Designing a minibinder against Crossiella YbjK

The target is the DNA-binding transcriptional regulator YbjK from Crossiella.

Target sequence: MSNEQPTRREAIADAAIEVLAEHGSRGLTHRAVDAKAGIAAGSTSYYFRTRLALLEAAQARVAQRQLALMTAFAAAEPKSALELAQLITGNMHAIRADPTLTIAMMELTLEAVRRPELRPGVAEARNLFVDWQDRMLRAIGGPDPSPDLTQLLASLGTGMVVELLSLGDAAPAAFFDAEAQARNFHRLLGNY

Starting binder sequence: MSKLEKLIEDLKKTDDEFLRQLAEMFENRVKEGPDEETKEFALEYLRTVGKALGFDVSEYEED

In silico complex, binder last:
């Protein structure tokens, strides 16, 4: 396996992701990002002149990294509801152990409430997730969900991830019970 | 034996039932003759989840 070096812009955006995760959006400054990236003062502002530009760069980088994860996840090609639930459950463990990317995504999503410039990126990322979700459901042999159910499932997934991190040790055991989750797929995908 | 195959074998021996189940799933997938992208995902995924659940994955990492 070769190590691939990020571009300077990508390294700065990755540092911004880490600052967002460690210190929140209020902590995201050009100086904090320079320090996190280990680069000369002023370097971040050279590439991303304003705080909005820096937020947009972090958002694009989060989306890029999440798309790569979703694409790789699709390569697993789960063949049953149980296999899909096992993969999702493993991802819940992984997110809890290293929540950096997920926390940065949550911070950027909240920023989009106050910054309309960020909303198109949120929508685009959500559409990619919905497409991935539909591919996974087809792979396990289920019928196509209605458009309304597809949107609800995407919102439920977001809610689960937020609660996984915000509840800590109080997170429901069901989040880690792949067999129960597989049974619930049928309930959610059925005609009600 | 590849790193992926060794990791799968070692995970099948762990006390953690969930890790054993994941290893079984990917063992079946390896038998199907997966492409390189699928193998790369499996190795990274199993290392990540194994580490999250307390399994020592250092033997399976890049130097």
């Amino acid at each position: 396996m070769s190590n691939e070096q990020p571009t300077r812009r990508e390294a700065i955006a990755d540092a911004a992701i880490e600052v967002l995760a460690e210190h929140g959006s209020r902590g995201l400054t050009h100086r904090a990002v320079d320090a996190k990236a280990g680069i000369a003062a002023g370097s971040t502002s050279y590439y991303f002149r304003t705080r909005l530009a820096l937020l947009e760069a972090a958002q694009a980088r989060v989306a890029q990294r999440q798309l790569a994860l979703m694409t790789a996840f699709a390569a697993a090609e789960p063949k049953s509801a149980l296999e899909l639930a096992q993969l999702i459950t493993g991802n819940m463990h992984a997110i809890r152990a290293d929540p950096t990317l997920t926390i940065a995504m949550m911070e950027l999503t909240l920023e989009a409430v106050r910054r309309p410039e960020l909303r198109p990126g949120v929508a685009e990322a959500r559409n990619l997730f919905v497409d991935w979700q539909d591919r996974m459901l087809r792979a396990i042999g289920g019928p196509d969900p209605s458009p309304d159910l597809t949107q609800l499932l995407a919102s439920l997934g977001t809610g689960m991830v937020v609660e996984l991190l915000s509840l800590g040790d109080a997170a429901p055991a069901a989040f880690f019970d792949a067999e129960a989750q597989a049974r619930n797929f049928h309930r959610l995908l059925g005609n009600y | 034996m590849s790193k992926l195959e060794k990791l799968i074998e070692d995970l099948k021996k762990t006390d953690d039932e969930f890790l054993r189940q994941l290893a079984e799933m990917f063992e079946n997938r390896v038998k199907e003759g997966p492409d390189e992208e699928t193998k790369e995902f499996a190795l990274e995924y199993l290392r990540t989840v194994g580490k999250a659940l307390g399994f020592d994955v250092s033997e399976y990492e890049e130097d």

All structures and binding outcomes described here are predicted by computation, and none has been measured.

Problem. How does a variant with p.Leu53Ile in binder helix 3 and p.Glu62Ile in a loop compare with the starting design?

Solution. It ranks worse, so the start remains the running best. Ile53 still meets target His93, and binder position 62 makes no steady contact before or after. Elsewhere, despite some new contacts, binder Phe18 loses target His93 and binder Leu22 loses target Gln86. Isoleucine branches close to the backbone, which may disturb neighbouring packing.

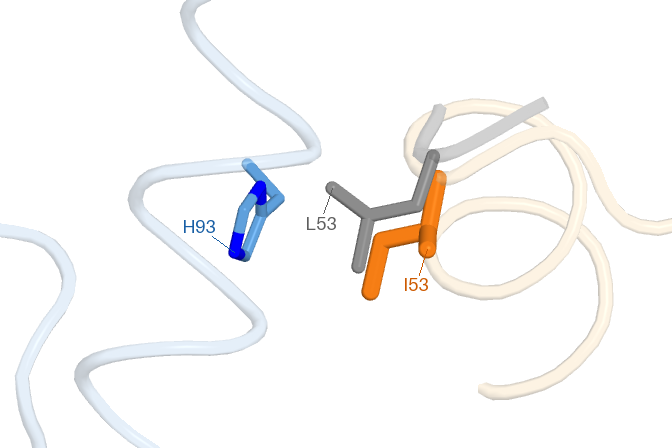
The substitution p.Leu53Ile beside target His93, with the old side chain gray, the new one orange and the target blue. In every panel, a dashed line is a polar contact in that particular model; the description keeps to bonds found in a majority of the models.

Problem. What follows from p.Phe26Leu and p.Glu32Tyr, both in binder helix 2?

Solution. The variant scores far below the running best. Binder Phe26 rests against target Leu87, whereas the smaller leucine only grazes that residue and target Ala76. Tyr32 gives up the glutamate's faint contact with target Lys79. Thinner hydrophobic packing and the loss of a complementary charge could both contribute.

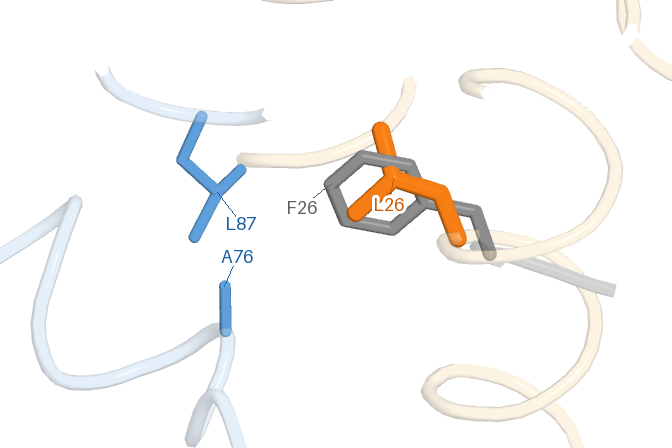
The substitution p.Phe26Leu near target Ala76 and Leu87.

Problem. How does the binder fare with p.Gln21Tyr in helix 2 and p.Glu37Phe in helix 3?

Solution. It ranks worse than the running best. Tyr21 lies against target Gln86, which the glutamine only brushes, while binder position 37 trades a glancing contact with target Ala75 for one with Thr71. The added packing does not explain the decline.

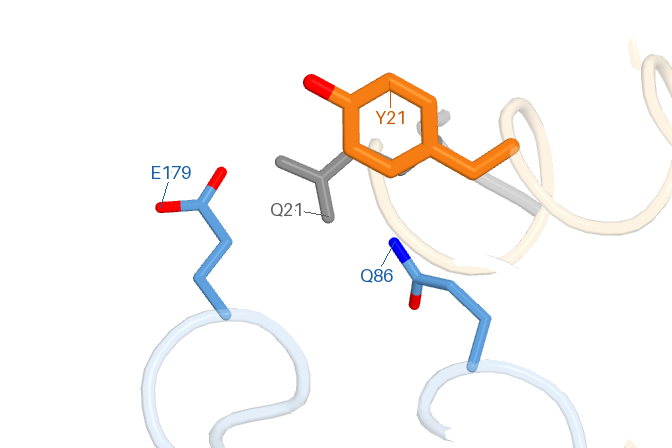
The substitution p.Gln21Tyr with target Gln86 and Glu179.

Problem. Where does a variant with p.Tyr45Phe in helix 3 and p.Glu62Arg in the terminal loop rank?

Solution. It scores below the running best. Binder Tyr45 hydrogen-bonds to the backbone of target Leu87 and Asn91. Phenylalanine nestles among target Leu69, Phe73, Gly90 and Asn91, but has no hydroxyl to make those bonds. Binder position 62 again has no steady contact, so the missing hydroxyl is the likelier cause.

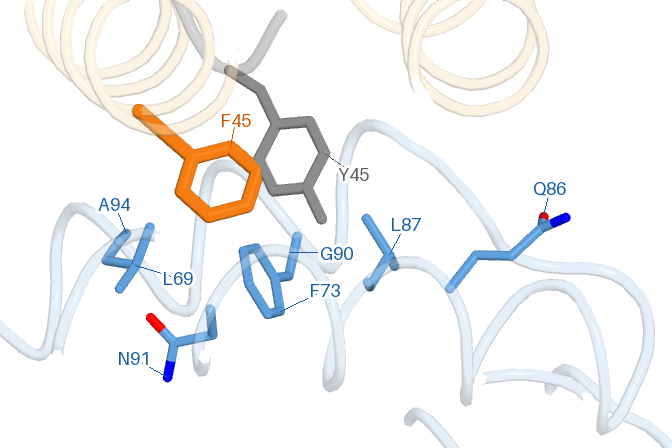
The substitution p.Tyr45Phe among target Leu69, Phe73, Leu87, Gly90 and Asn91.

Problem. What happens when helix 3 takes p.Ala42Met and p.Thr48Met?

Solution. The variant ranks better and becomes the running best, carrying both substitutions forward. Met42 reaches target Ala75, where alanine has no steady contact, and Met48 settles against target Ala94, which threonine only skims. Binder Glu32 also gains a salt bridge to target Lys79. Long, flexible, nonpolar side chains plausibly fill the space above these small alanines, though their separate contributions are unknown.

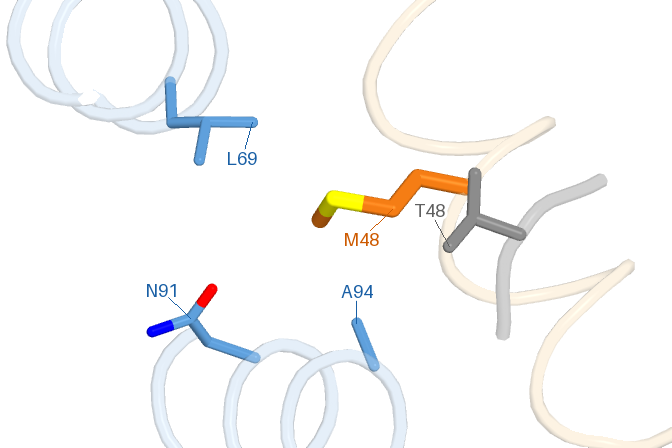
The substitution p.Thr48Met near target Leu69, Asn91 and Ala94.

Problem. How do p.Leu22Ala and p.Phe26Leu in helix 2 affect the design?

Solution. Together they rank far worse than the running best. Ala22 loses the leucine's contact with target Gln86, and Leu26 keeps target Ala76 but lets go of Leu87. Both substitutions shrink hydrophobic side chains, probably leaving this face of the helix underfilled.

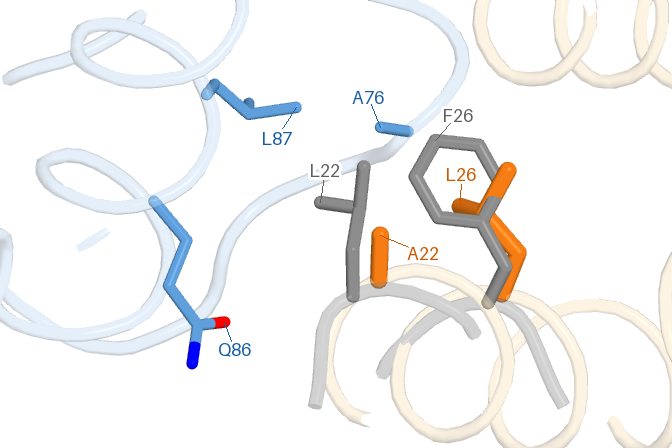
The substitutions p.Phe26Leu and p.Leu22Ala with target Ala76, Gln86 and Leu87.

Problem. What is the result of p.Phe18Met in helix 2 with p.Met48Gln in helix 3?

Solution. This pair scores below the running best. Binder Phe18 spans target Gln86, Thr89, Gly90 and His93, of which methionine retains only Thr89 and His93. The polar Gln48 hardly reaches target Ala94, and the salt bridge from binder Glu32 to target Lys79 disappears. Reduced nonpolar contact at either site could be responsible.

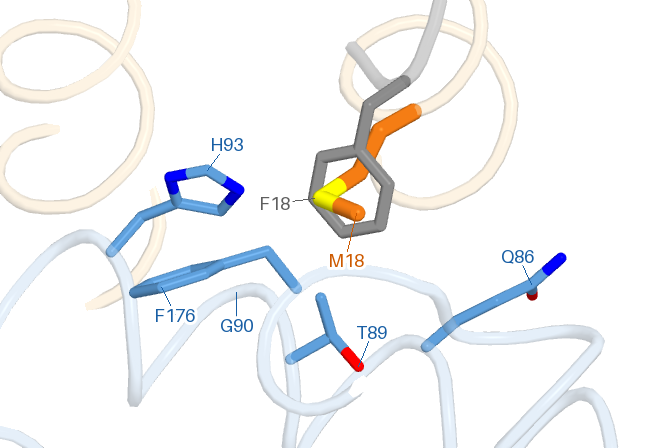
The substitution p.Phe18Met beside target Gln86, Thr89, Gly90 and His93.

Problem. How does a variant with the helix 3 neighbours p.Phe41Val and p.Met42Lys compare?

Solution. It ranks about the same, and the running best is kept. Binder Phe41 covers target Thr71, Ala72 and Ala75, while valine meets only Ala72. Lys42 preserves the methionine's contact with target Ala75, presumably through its hydrocarbon stem. The large ring at binder position 41 appears dispensable.

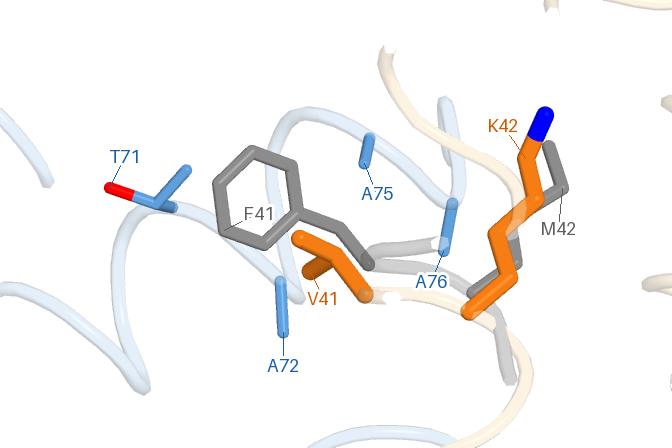
The substitutions p.Phe41Val and p.Met42Lys with target Thr71, Ala72, Ala75 and Ala76.

Problem. What comes of p.Met25Phe in helix 2 together with p.Phe41Ala in helix 3?

Solution. The variant scores above the running best and replaces it, so both substitutions carry forward. Phe25 keeps the methionine's contacts with target Pro78, Glu83 and Leu87 and adds Ala76 and Glu77 in the target's loop. Ala41 retains only target Ala75, but binder Met42 gains target Ala76, and binder Tyr45 makes a further hydrogen bond to target Asn91. A broad ring may suit the space between the target's loop and helix, while the alanine may let helix 3 seat more snugly.

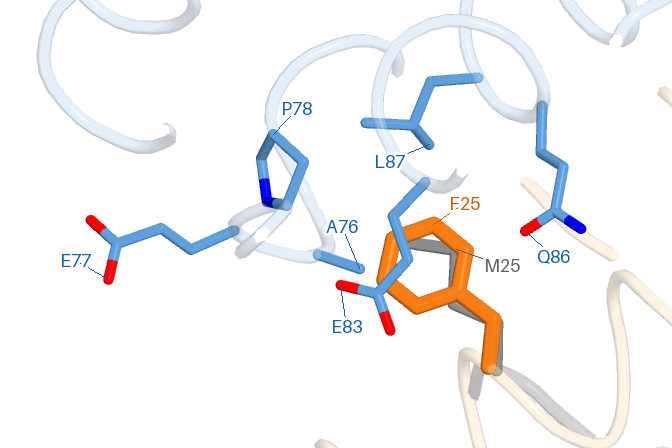
The substitution p.Met25Phe among target Ala76, Glu77, Pro78, Glu83 and Leu87.

Problem. Where do p.Thr14Glu in a binder loop and p.Tyr45Phe in helix 3 leave the design?

Solution. It scores far below the running best. Binder position 14 has no steady target contact in either form. Phe45 stays against target Phe73 and Leu87, but loses the tyrosine's hydrogen bonds to Leu87 and Asn91 and its packing with Ala72 and Gly90. The hydroxyl may both satisfy polar groups on the target and hold the ring in place.

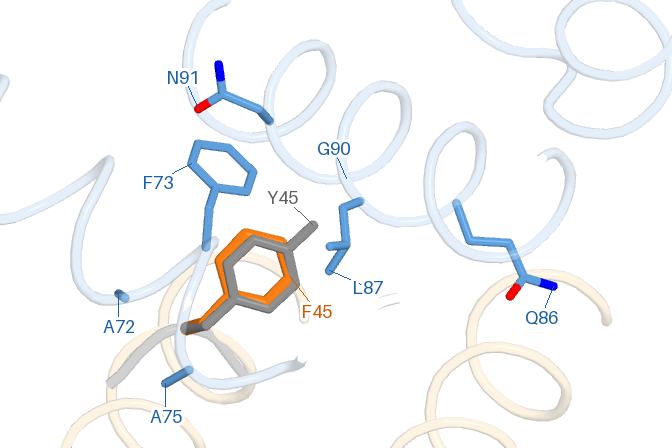
The substitution p.Tyr45Phe with target Ala72, Phe73, Leu87, Gly90 and Asn91.

Problem. How does the binder respond to p.Phe26Ile in helix 2 and p.Ala52Ile in helix 3?

Solution. It ranks far worse. In the running best, binder Phe26 contacts target Ala76 and Leu87, and binder Ala52 contacts target His93. The variant cannot be placed reliably on the target, so its contacts offer no explanation. Loss of the ring and crowding at position 52 are both possibilities.

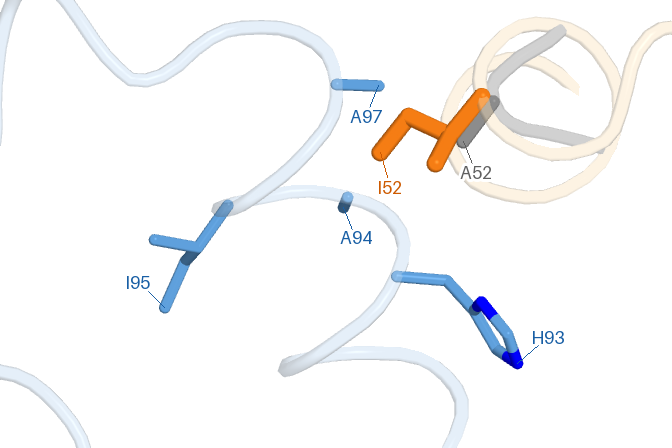
The substitution p.Ala52Ile, overlaid on the running best's pose, near target His93, Ala94, Ile95 and Ala97.

Problem. What is the effect of p.Tyr45Phe and p.Val49Thr, one turn apart in helix 3?

Solution. The variant scores far below the running best. Phe45 again lacks the hydrogen bonds to target Leu87 and Asn91, and binder Met42 comes away from target Ala75 and Ala76. Thr49 meets target Gly90 just as valine does, although placing a hydroxyl in that close contact may carry its own cost.

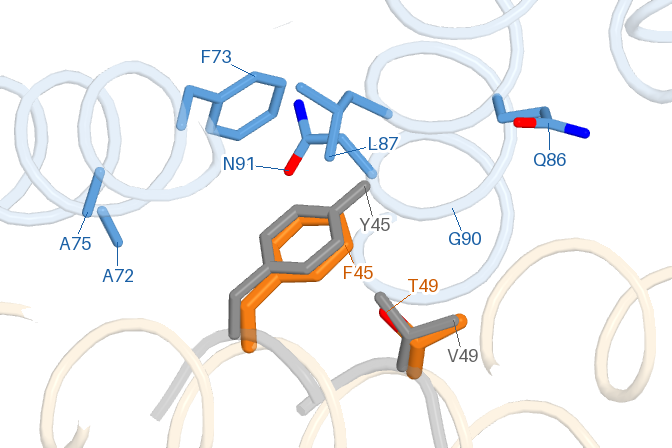
The substitutions p.Tyr45Phe and p.Val49Thr near target Phe73, Leu87, Gly90 and Asn91.

Problem. How does p.Phe18Leu in helix 2 fare alongside p.Thr38Gln in helix 3?

Solution. The pair ranks roughly level with the running best and is not carried forward. Leu18 holds target Gln86 and Thr89 while giving up Gly90 and His93, and binder position 38 only brushes target Ala75 either way. An aromatic ring therefore seems optional at binder position 18, which cautions against blaming the earlier decline on p.Phe18Met alone.

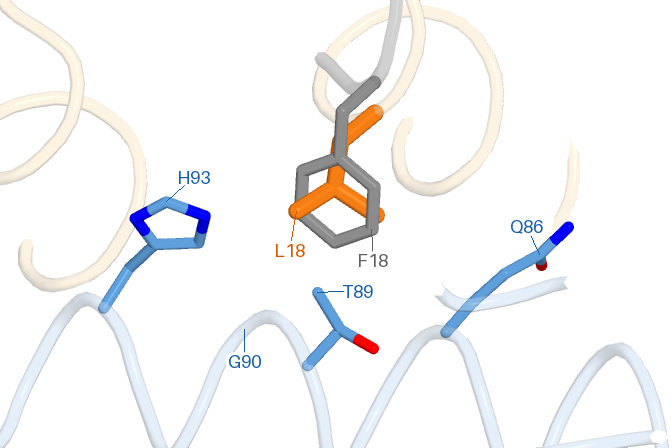
The substitution p.Phe18Leu beside target Gln86, Thr89, Gly90 and His93.

Problem. What happens with p.Phe25Met in helix 2 and p.Leu53Asn in helix 3?

Solution. This variant ranks far worse than the running best. Met25 keeps target Glu83 and Leu87 but loses the loop residues Ala76, Glu77 and Pro78, and binder Tyr45 loses its extra hydrogen bond to target Asn91. Asn53 maintains contact with target His93 and adds a hydrogen bond to it, which apparently cannot make up for the reduced packing.

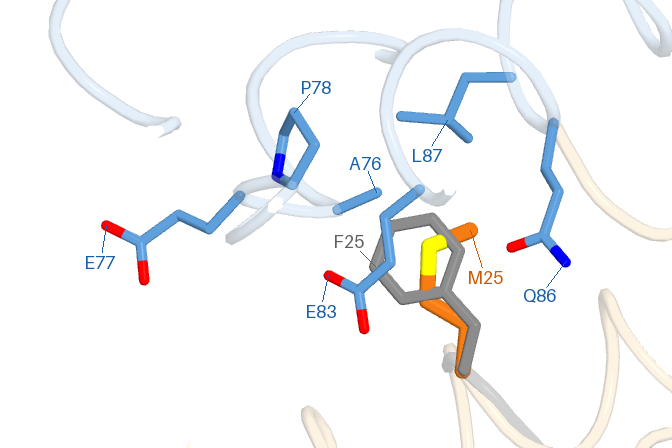
The substitution p.Phe25Met with target Ala76, Glu77, Pro78, Glu83 and Leu87.

Problem. Where does a variant with p.Gln21His and p.Phe26Leu in helix 2 stand?

Solution. It scores far below the running best. His21, like glutamine, only grazes target Gln86. Leu26 keeps target Ala76 and once more loses Leu87. That loss recurs with different partner substitutions, suggesting that leucine is too short to do the ring's job.

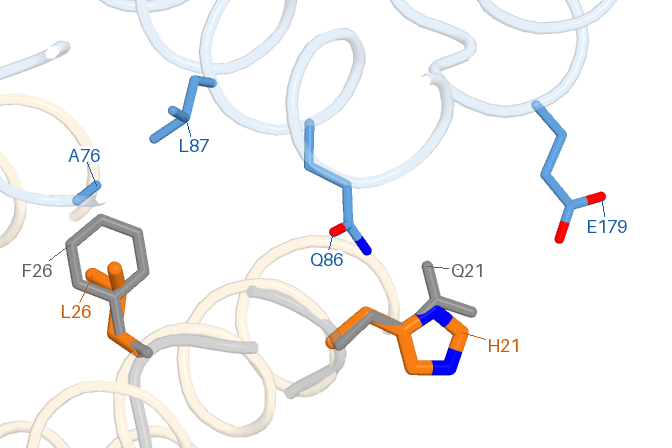
The substitutions p.Phe26Leu and p.Gln21His near target Ala76, Gln86, Leu87 and Glu179.

Problem. What do p.Phe25His in helix 2 and p.Glu44Asp in helix 3 do to the ranking?

Solution. The design ranks far worse than the running best. His25 hydrogen-bonds to the backbone of target Ala76 and stays against Glu83, but no longer covers Glu77, Pro78 or Leu87. The shorter Asp44 loses target Ala72. A smaller, polar ring seems a poor match for the target's proline and leucine, though both substitutions may contribute.

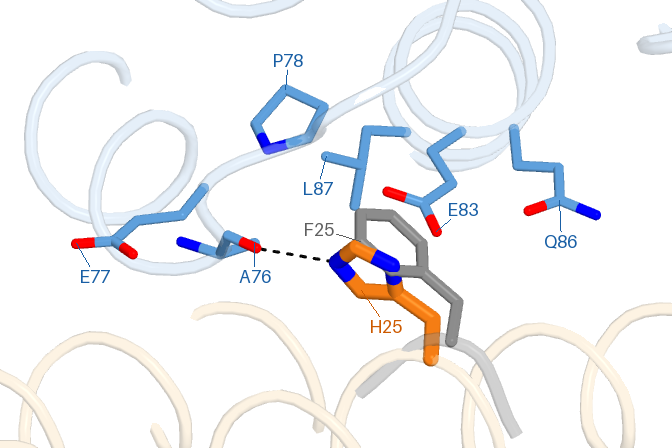
The substitution p.Phe25His among target Ala76, Glu77, Pro78, Glu83 and Leu87.

Problem. How does p.Gln21Glu in helix 2, combined with p.Tyr45Phe in helix 3, compare?

Solution. The variant scores below the running best. Binder position 21 remains in marginal contact with target Gln86, while Phe45 keeps target Phe73 and Leu87 without the tyrosine's hydrogen bonds. This again points to the hydroxyl. The contacts do not explain why the drop is smaller than when p.Thr14Glu is the partner.

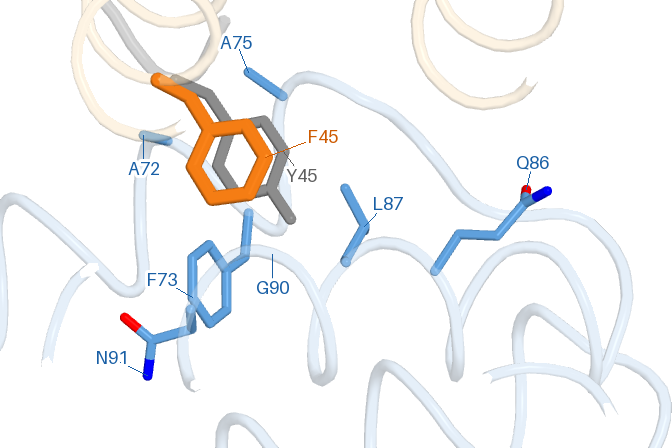
The substitution p.Tyr45Phe beside target Ala72, Phe73, Leu87, Gly90 and Asn91.

The best design overall carries p.Met25Phe, p.Phe41Ala, p.Ala42Met and p.Thr48Met. It ranks far better than the start, and its interface is predicted with confidence.

Final binder sequence: MSKLEKLIEDLKKTDDEFLRQLAEFFENRVKEGPDEETKEAMLEYLRMVGKALGFDVSEYEED

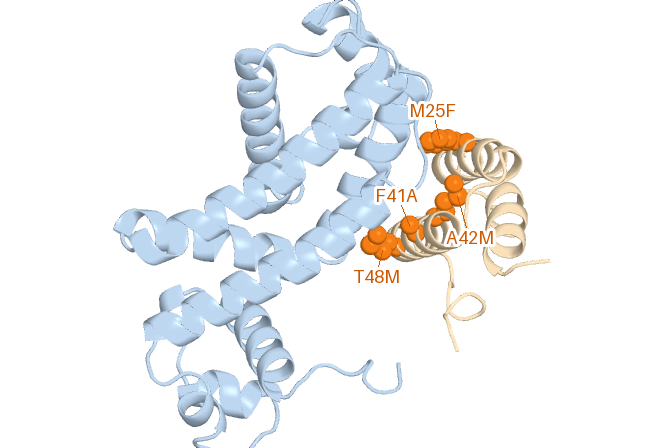
The final complex, with the target pale blue, the binder pale orange and the side chains that differ from the start as orange spheres.

Against this target, the predictions favor aromatic packing around target Leu87, supported by hydrogen bonds. Because substitutions come in pairs, each position's role is an inference. On binder helix 2, the preferred residues are Phe25, bridging the target's Ala76 to Pro78 loop and its adjoining helix, and Phe26, reaching target Ala76 and Leu87. On helix 3 the key residue is Tyr45, whose hydroxyl bonds to target Leu87 and Asn91.

Around that core, the predictions favor long side chains at binder positions 42 and 48, where the final methionines meet target Ala75 and Ala76, and target Leu69, respectively. Binder position 41 can be small, and position 18 tolerates leucine. The best design also keeps nonpolar Leu22, Val49, Ala52 and Leu53 along the target helix bearing Gln86, Gly90 and His93, with salt bridges from binder Arg29 to target Glu83 and binder Glu32 to target Lys79. The changes to avoid in the binder are removing the Tyr45 hydroxyl, shrinking Phe26 to an aliphatic residue, and trading the broad packing of Phe25 for a slimmer or more polar side chain.